# Side-chain requirements of a minibinder against an Anaerolineaceae macro domain

The starting design is a 63-residue minibinder that lays a helix, a loop and two strands against a macro domain-containing protein from Anaerolineaceae.

Target sequence: MSQCIRSTNLSPQASLEICQGDITLEAVDAVVNAANAHLIHGGGVAAAIARRAGLPLDKESREWVQQHGPVTHTAPALTSAGAMPARYVIHAVGPIWGEGSEEPRLAETIHAVLALASQNGFASLAFPAISTGIYGFPKQLAAPIFFNTIQSYFTAEPESSIKLVRIVLYDQATLDAFLGEFDRWTANR

Starting binder sequence: VKEYVKAVADYVDVDESEIEFLSYDIKPDSENPKIYYVIIKFKYDGEEYELGFNYAEVLEKYN

Co-folded model of the target and the binder:
Amino acid sequence: MSQCIRSTNLSPQASLEICQGDITLEAVDAVVNAANAHLIHGGGVAAAIARRAGLPLDKESREWVQQHGPVTHTAPALTSAGAMPARYVIHAVGPIWGEGSEEPRLAETIHAVLALASQNGFASLAFPAISTGIYGFPKQLAAPIFFNTIQSYFTAEPESSIKLVRIVLYDQATLDAFLGEFDRWTANR
Amino acid sequence: VKEYVKAVADYVDVDESEIEFLSYDIKPDSENPKIYYVIIKFKYDGEEYELGFNYAEVLEKYN
């Protein structure tokens, strides 16, 4: 079970939580996967999600890409969550650090996930720190993009079904970066 | 090949004898071309599947 360390309201009905734990154990409507465009779940949080979900998720991933082509930053994929306690997985492709336009692309990715979750009527959602693993996005830069984009979504979409957004972080360095930036963000808004 | 069957069997959490290896391919990550995956096709329980693993990690762990 994750341990939620920080919390704030995004709207009268929706909250943001920053938690330490294993995202594959989250009992939410959707877990977000830090995916690549072809949904080859070979490393990092993607491998952990795919292993916990089991072969049905891998099979659905192949079918999704066959039907729709590669996943883009603005069009995340949706699969079942297999054996995970979550109901679904939203596969989001974040930017790789160093190619330019990484900050707006990360924001686009987060927004597209929230939009897809809302379109599907999901009430709860758990994000990993997309792009901060093997894609190299600096953690201190990524964190405020998550916070600003998530807040902006709920400001623009007060009728969203989403009531809970979690950012679930496993490693201490990523957690410390997100907690520090969260405290700065809440103090300055 | 033997390392690939081991990786699949460990992933599925079954004995290697339950895995029928079909083929493999090695491809770079779509965003980071310095990362490579091994894509393994196999049969298990009457169905065909395809899994991707980090290529270097499979060699280190199962070779």
């Amino acid at each position: 079970m994750s341990q939620c360390i920080r919390s704030t309201n995004l709207s009268p009905q929706a909250s943001l939580e920053i938690c330490q734990g294993d995202i594959t154990l989250e009992a939410v409507d959707a877990v977000v996967n830090a995916a690549n465009a072809h949904l080859i779940h070979g490393g990092g949080v993607a491998a952990a999600i795919a292993r916990r979900a089991g072969l049905p998720l891998d099979k659905e991933s192949r079918e999704w890409v066959q039907q729709h082509g590669p996943v883009t930053h603005t069009a995340p994929a949706l699969t079942s969550a297999g054996a995970m306690p979550a109901r679904y997985v939203i596969h989001a492709v974040g930017p790789i650090w160093g190619e330019g336009s990484e900050e707006p692309r990360l924001a686009e990715t987060i927004h597209a996930v929230l939009a897809l979750a809302s379109q599907n009527g999901f009430a709860s959602l758990a994000f990993p720190a997309i792009s901060t693993g093997i894609y190299g996005f600096p953690k201190q830069l990524a964190a405020p993009i998550f916070f600003n984009t998530i807040q902006s979504y709920f400001t623009a979409e007060p009728e969203s079904s989403i009531k809970l957004v979690r950012i679930v972080l496993y490693d201490q360095a990523t957690l410390d970066a997100f907690l520090g930036e969260f405290d700065r963000w809440t103090a300055n808004r | 090949v033997k390392e690939y069957v081991k990786a699949v069997a460990d992933y599925v959490d079954v004995d290697e004898s339950e895995i029928e290896f079909l083929s493999y391919d090695i491809k770079p990550d779509s965003e980071n071309p310095k990362i490579y995956y091994v894509i393994i096709k196999f049969k298990y329980d009457g169905e065909e599947y395809e899994l991707g693993f980090n290529y270097a990690e499979v060699l280190e762990k199962y070779n």

The binder's first helix and parts of its second and third strands gather around the target's helical residues A50, R51, L55 and D58. The strands also meet target loop residues I40 and G42, while the binder loop from D29 to N32 reaches toward target N36, I96 and Y135.

All structures and effects described here come from computation, not from experiment. Mutations always refer to the binder, and each variant is built on the best design so far, called the parent.

## 1. Y11R and Y37H

Binder Y11 rests against target A50, R51 and L55 and hydrogen-bonds to D58 and the A50 backbone, while binder Y37 lies on target I40 and G42. The binder bearing Y11R and Y37H is predicted to underperform the parent.

R11 forms a salt bridge with target D58 but abandons the tyrosine's other contacts, and H37 retains only target I40. The new charge pair probably cannot repay the lost packing.

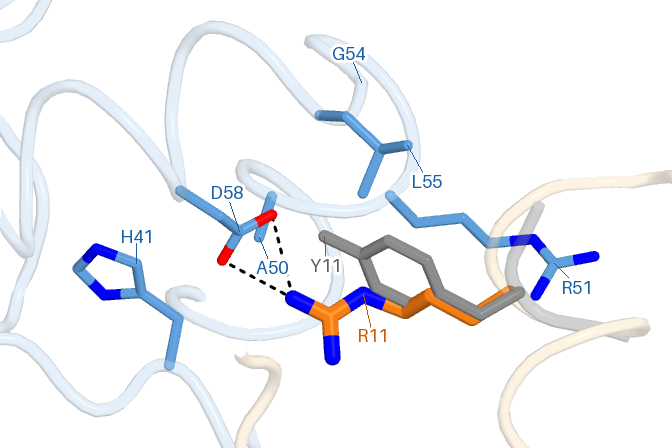
Y11R beside target A50, R51, L55 and D58, with the old side chain gray, the new one orange and target residues blue. These views use one predicted model apiece and draw its polar contacts as dashes; a bond that most other predictions lack is treated as absent in the text.

## 2. N32Q and E47K

Binder N32 sits against target I96 and Y135 and hydrogen-bonds to the I134 backbone; binder E47 forms a salt bridge with target K59. The combined change is predicted to hurt binding badly.

Q32 preserves the asparagine's contacts, but K47 finds no stable partner, and binder D29 and S30 lose their hydrogen bonds to the target. Either the charge reversal or a displaced loop could be responsible.

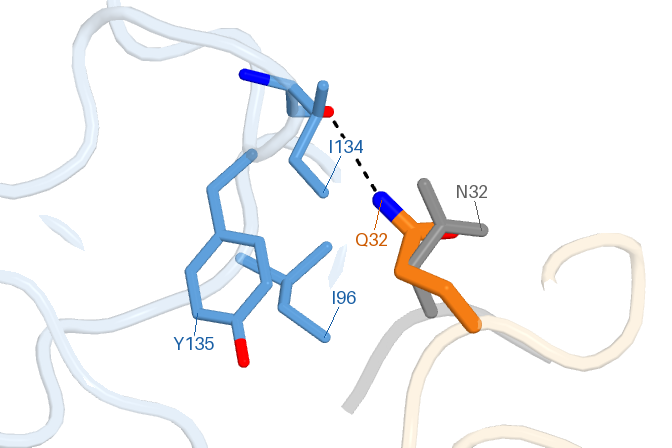
N32Q with target I96, I134 and Y135.

## 3. S30N and E31H

Binder S30 hydrogen-bonds to the target A37 backbone, and binder E31 touches target V93 and Y135, close to the like charge of E99. Carrying S30N and E31H, the binder is expected to attach far less firmly.

N30 makes no lasting contact, H31 moves to target I96, and binder D29 loses its hydrogen bonds. Removing the repulsion apparently does not compensate for disturbing the loop.

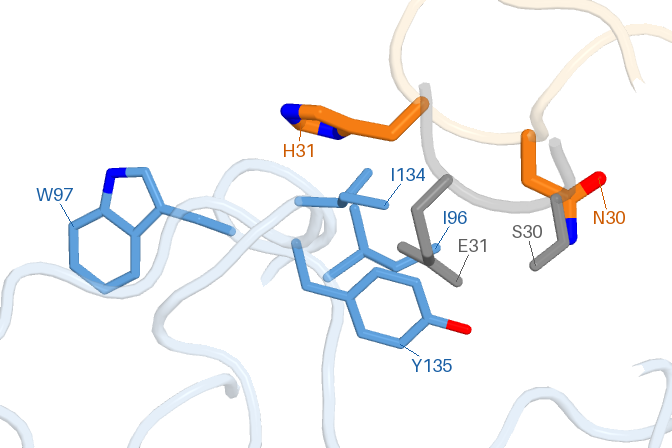
E31H and S30N near target I96, I134 and Y135, with the old binder laid onto the new pose.

## 4. F42L and E50D

Binder F42 only grazes target L55, and binder E50 lies against target R62. With F42L and E50D applied, predicted binding is greatly reduced.

D50 gains a salt bridge with target R62, while L42 has no persistent contact and binder S30 loses its hydrogen bond. These modest shifts do not explain so large a decline; F42 may help support the binder's own fold.

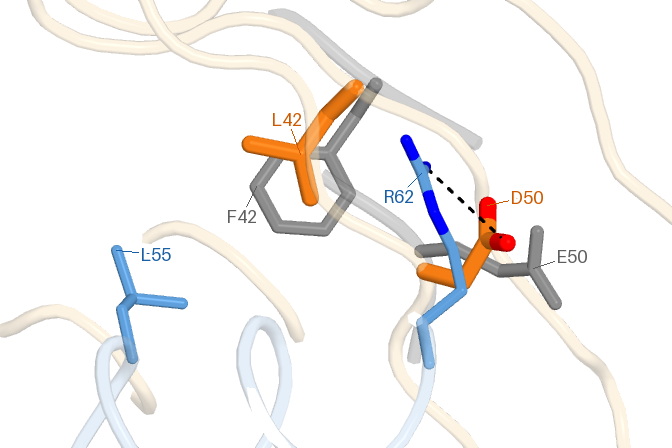
E50D and F42L with target L55 and R62.

## 5. V12L, E18K and N54D

Binder V12 contacts target L55, E18 has no regular target partner, and N54 shares a backbone hydrogen bond with target G42. The predicted effect of the three mutations is that binding gets much weaker.

The mutated positions behave as before, but binder N32 loses target I134 and Y135, and binder E47 loses its salt bridge. A charge at position 54 may be poorly accommodated beside the target's glycines, although the mutations cannot be separated.

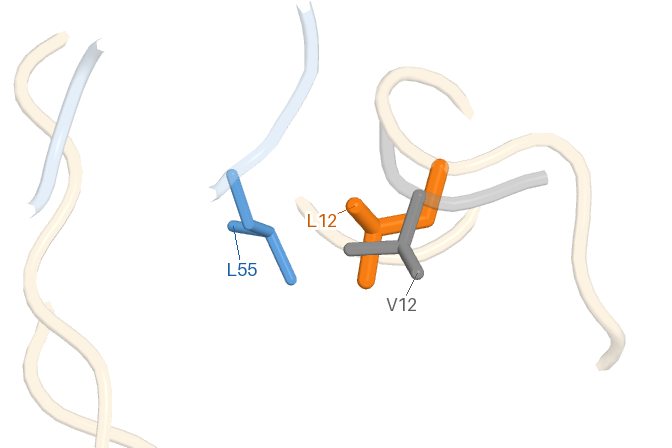
V12L beside target L55.

## 6. N32F, Y37Q and L51I

Binder N32 meets target I96, I134 and Y135, binder Y37 covers target I40 and G42, and binder L51 lies against target L55 and D58. The prediction for this trio is a severe impairment.

F32 touches the same residues without the hydrogen bond, Q37 hardly reaches target I40, and I51 loses target L55. Binder D29 and S30 also shed their hydrogen bonds. Thinner packing along the strands is a plausible cause, so the result says little about F32 alone.

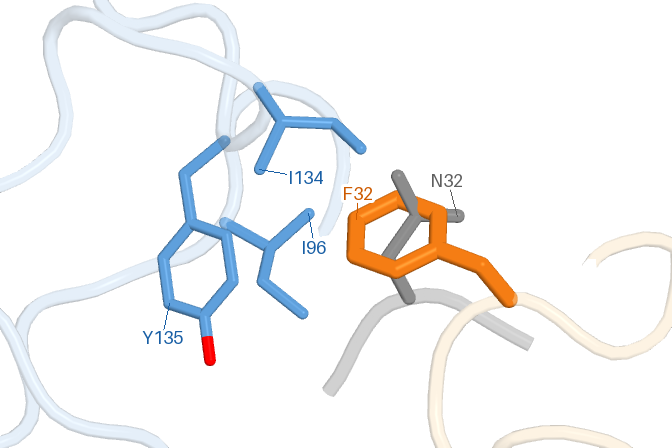
N32F with target I96, I134 and Y135.

## 7. Y11W and Y49H

Binder Y11 both packs and hydrogen-bonds around target A50, R51, L55 and D58, and binder Y49 contacts target L55. The binder bearing Y11W and Y49H is predicted to outperform the parent, and both mutations are carried forward.

W11 gives up the tyrosine's hydrogen bonds but spreads across target A50, R51, G54 and L55 and forms a backbone hydrogen bond to R51. H49 stays on target L55, and binder E50 adds a backbone hydrogen bond to target R62. Binder D10 and E47 lose their salt bridges in this model. Considered alongside Y11R, this suggests that position 11 benefits more from a broad ring than from a polar link to target D58.

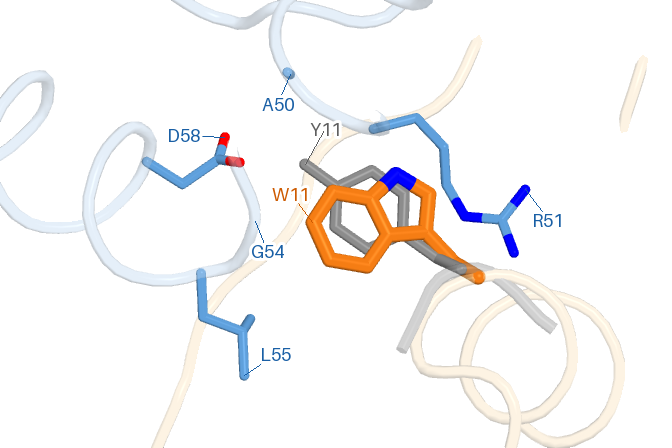
Y11W with target A50, R51, G54, L55 and D58.

## 8. Y44F, F53Q and N54Y

Binder Y44 and F53 lightly brush target L55 and G42, respectively, and binder N54 bonds to G42 through its backbone. The threefold change is predicted to hurt binding severely.

The complex cannot be modelled reliably, so no new contacts can be assigned. Replacing F53 with a polar residue might destabilize the binder's sheet, but this is conjecture.

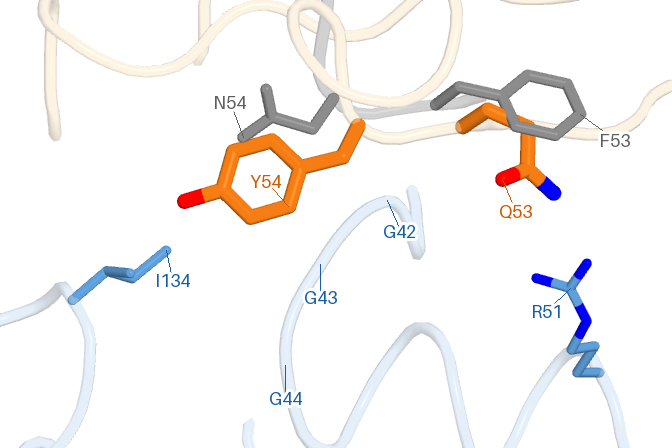
N54Y and F53Q near target G42, G43, G44 and I134.

## 9. E31D and E50D

Binder E31 touches target V93 and Y135 near E99, while binder E50 lies against target R62 and bonds to it through the backbone. Carrying both shorter acids, the binder is expected to attach much less firmly.

D31 shifts to target I96, D50 loses the backbone bond, and binder D29 lets go of target N36 and Y135. Shortening probably costs useful reach while leaving a negative charge in a loop that approaches target E99.

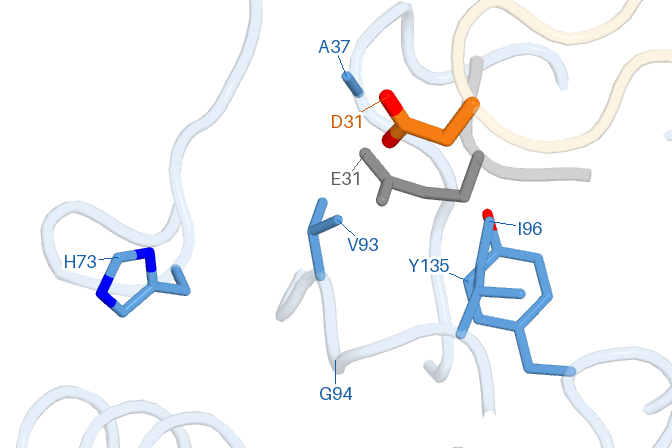
E31D with target V93, G94, I96 and Y135.

## 10. D29N and L51V

Binder D29 hydrogen-bonds to target N36 and Y135, and binder L51 contacts target L55 and D58. With D29N and L51V applied, binding is expected to be sharply reduced.

No trustworthy placement of the binder emerges. As with L51I, a β-branched residue may fail to reach target L55, though D29N could also contribute.

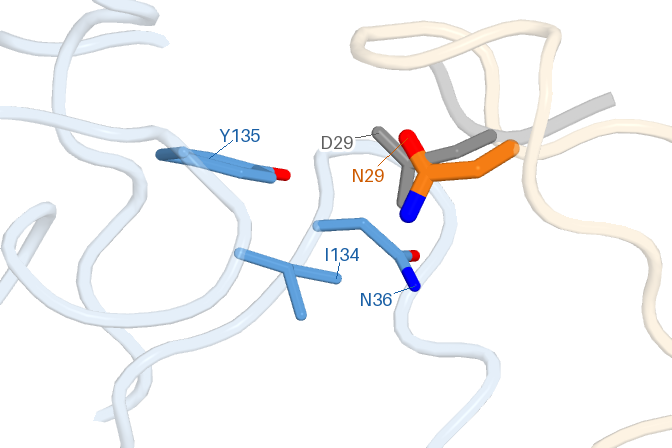
D29N with target N36, I134 and Y135.

## 11. E31R, N32L and Y37F

Binder E31 remains near target E99, and binder N32 meets target I96, I134 and Y135. In this parent, binder Y37 hydrogen-bonds to target N36 as well as covering I40 and G42. The predicted effect of the three mutations is that binding gets stronger, and all are kept.

R31 forms a salt bridge with target E99, hydrogen-bonds to the G94 backbone and leans on I96. L32 nestles against target I96, I134 and Y135, and F37 keeps I40 and G42. Arginine plausibly turns repulsion into attraction, which neither histidine nor aspartate achieves. Binder D29 again loses its target contacts, so that loss alone is unlikely to explain the earlier declines.

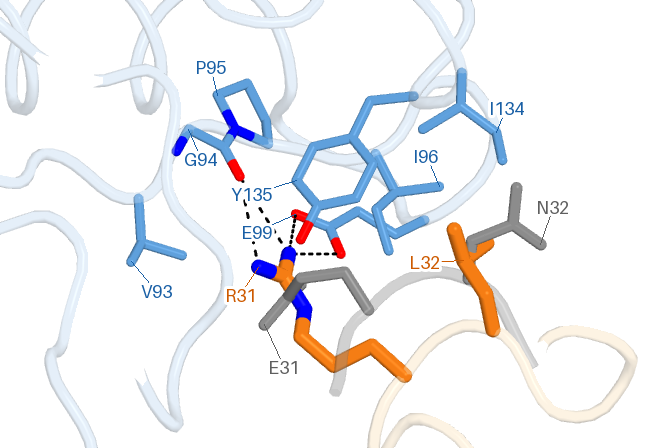
E31R and N32L with target G94, I96, E99, I134 and Y135.

## 12. Y36I and N54L

Binder Y36 has no consistent target contact, and binder N54 offers only its backbone bond to target G42. The prediction for this pair is an improvement, and the variant becomes the parent.

L54 retains the bond and adds packing against target G42 and G43, while I36 stays out of contact. Binder K27 gains target I40, although binder L32 loses I134. Glycines leave their backbone exposed, and leucine may cover it well; an indirect contribution from I36 remains possible.

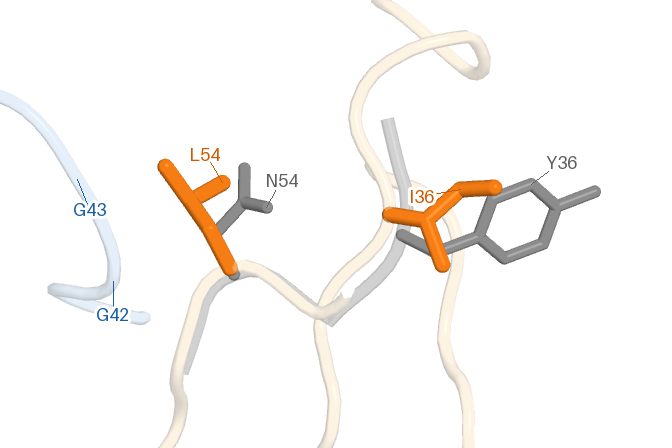
N54L and Y36I with target G42 and G43.

## 13. D10K and V12F

In this parent, binder D10 has both a salt bridge and a backbone hydrogen bond with target R51, and binder V12 scarcely reaches target L55. The binder bearing D10K and V12F is predicted to fall short of the parent.

K10 keeps only the backbone bond. F12 contacts target L55, but binder Y44 and L51 lose it. The ring may crowd out its neighbours, while lysine places a positive charge near the target's arginine.

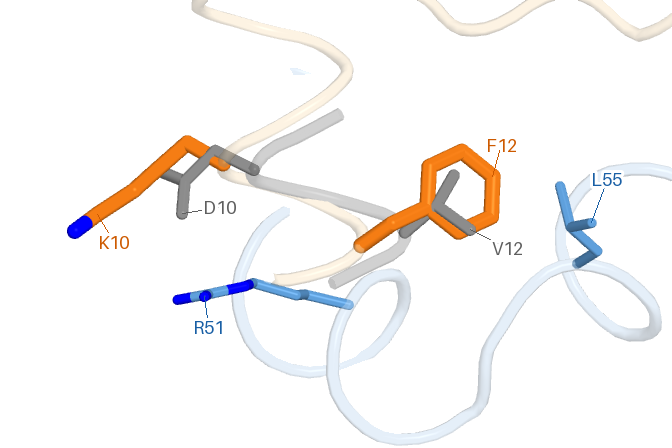
D10K and V12F with target R51 and L55.

## 14. F37Y, I39V and L54Y

Binder F37 and I39 share target I40, F37 also touches G42, and binder L54 covers target G42 and G43. This set of changes is predicted to hurt binding.

Y37 regains the hydrogen bond to target N36 but loses G42, while Y54 reproduces the leucine's contacts. V39 makes only marginal contact with target I40, and binder K27 loses it. Poorer coverage of I40 is a likely contributor.

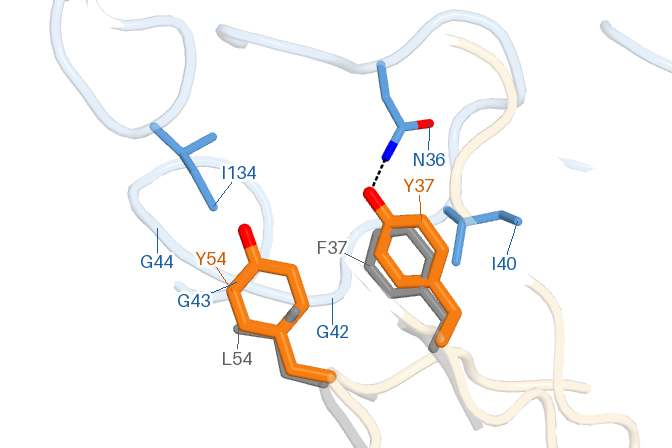
L54Y and F37Y with target N36, I40, G42 and G43.

## 15. F42K, H49S and L54K

Binder F42 skims target L55, H49 rests on it, and L54 lies over target G42 and G43. Carrying these mutations, the binder is expected to attach far less firmly.

The modelled pose is too uncertain to yield contacts. Lysines in place of hydrophobic residues may disrupt the fold or the interface, and serine is probably too short to reach target L55.

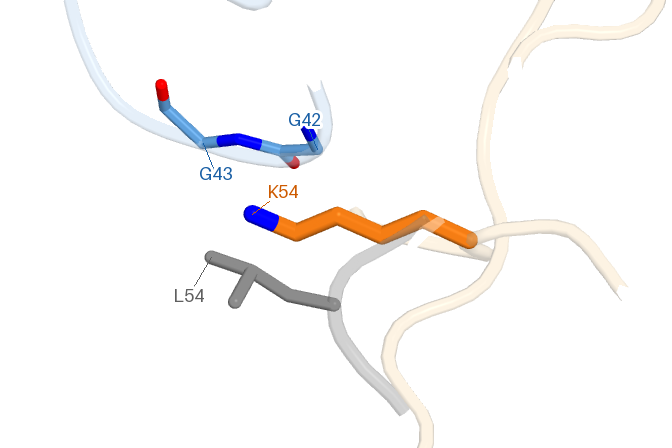
L54K near target G42 and G43, with the variant laid onto the earlier design's pose.

## What the target favors

The best design is variant 12, which carries Y11W, E31R, N32L, Y36I, Y37F, Y49H and N54L. It is predicted to bind far better than the starting design, with a confidently modelled interface.

Final binder sequence: VKEYVKAVADWVDVDESEIEFLSYDIKPDSRLPKIIFVIIKFKYDGEEHELGFLYAEVLEKYN

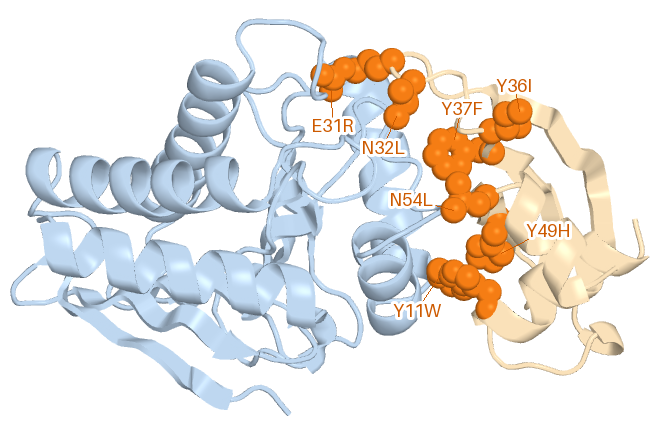
The final complex, with the target pale blue, the binder pale orange and side chains that differ from the start as orange spheres.

Because mutations always come in groups, individual preferences are inferences. At the target's helical patch around L55, the predictions favor a broad aromatic residue at binder position 11, leucine at 51 and rings at 44 and 49. Binder D10 supplies an acid for target R51, and E50 reaches target R62.

Over target I40, G42 and G43, they favor nonpolar coverage by binder F37, I39 and L54, with the backbone bond from position 54 preserved. At the target loops bearing I96, E99 and Y135, they favor arginine at binder position 31 and leucine at 32.

The predictions argue against charge at binder position 54, acids at 31, shorter side chains at 39 or 50, β-branching at 51, added bulk at 12, and replacing F42 or F53. They also discourage trading packing for an isolated hydrogen bond or salt bridge.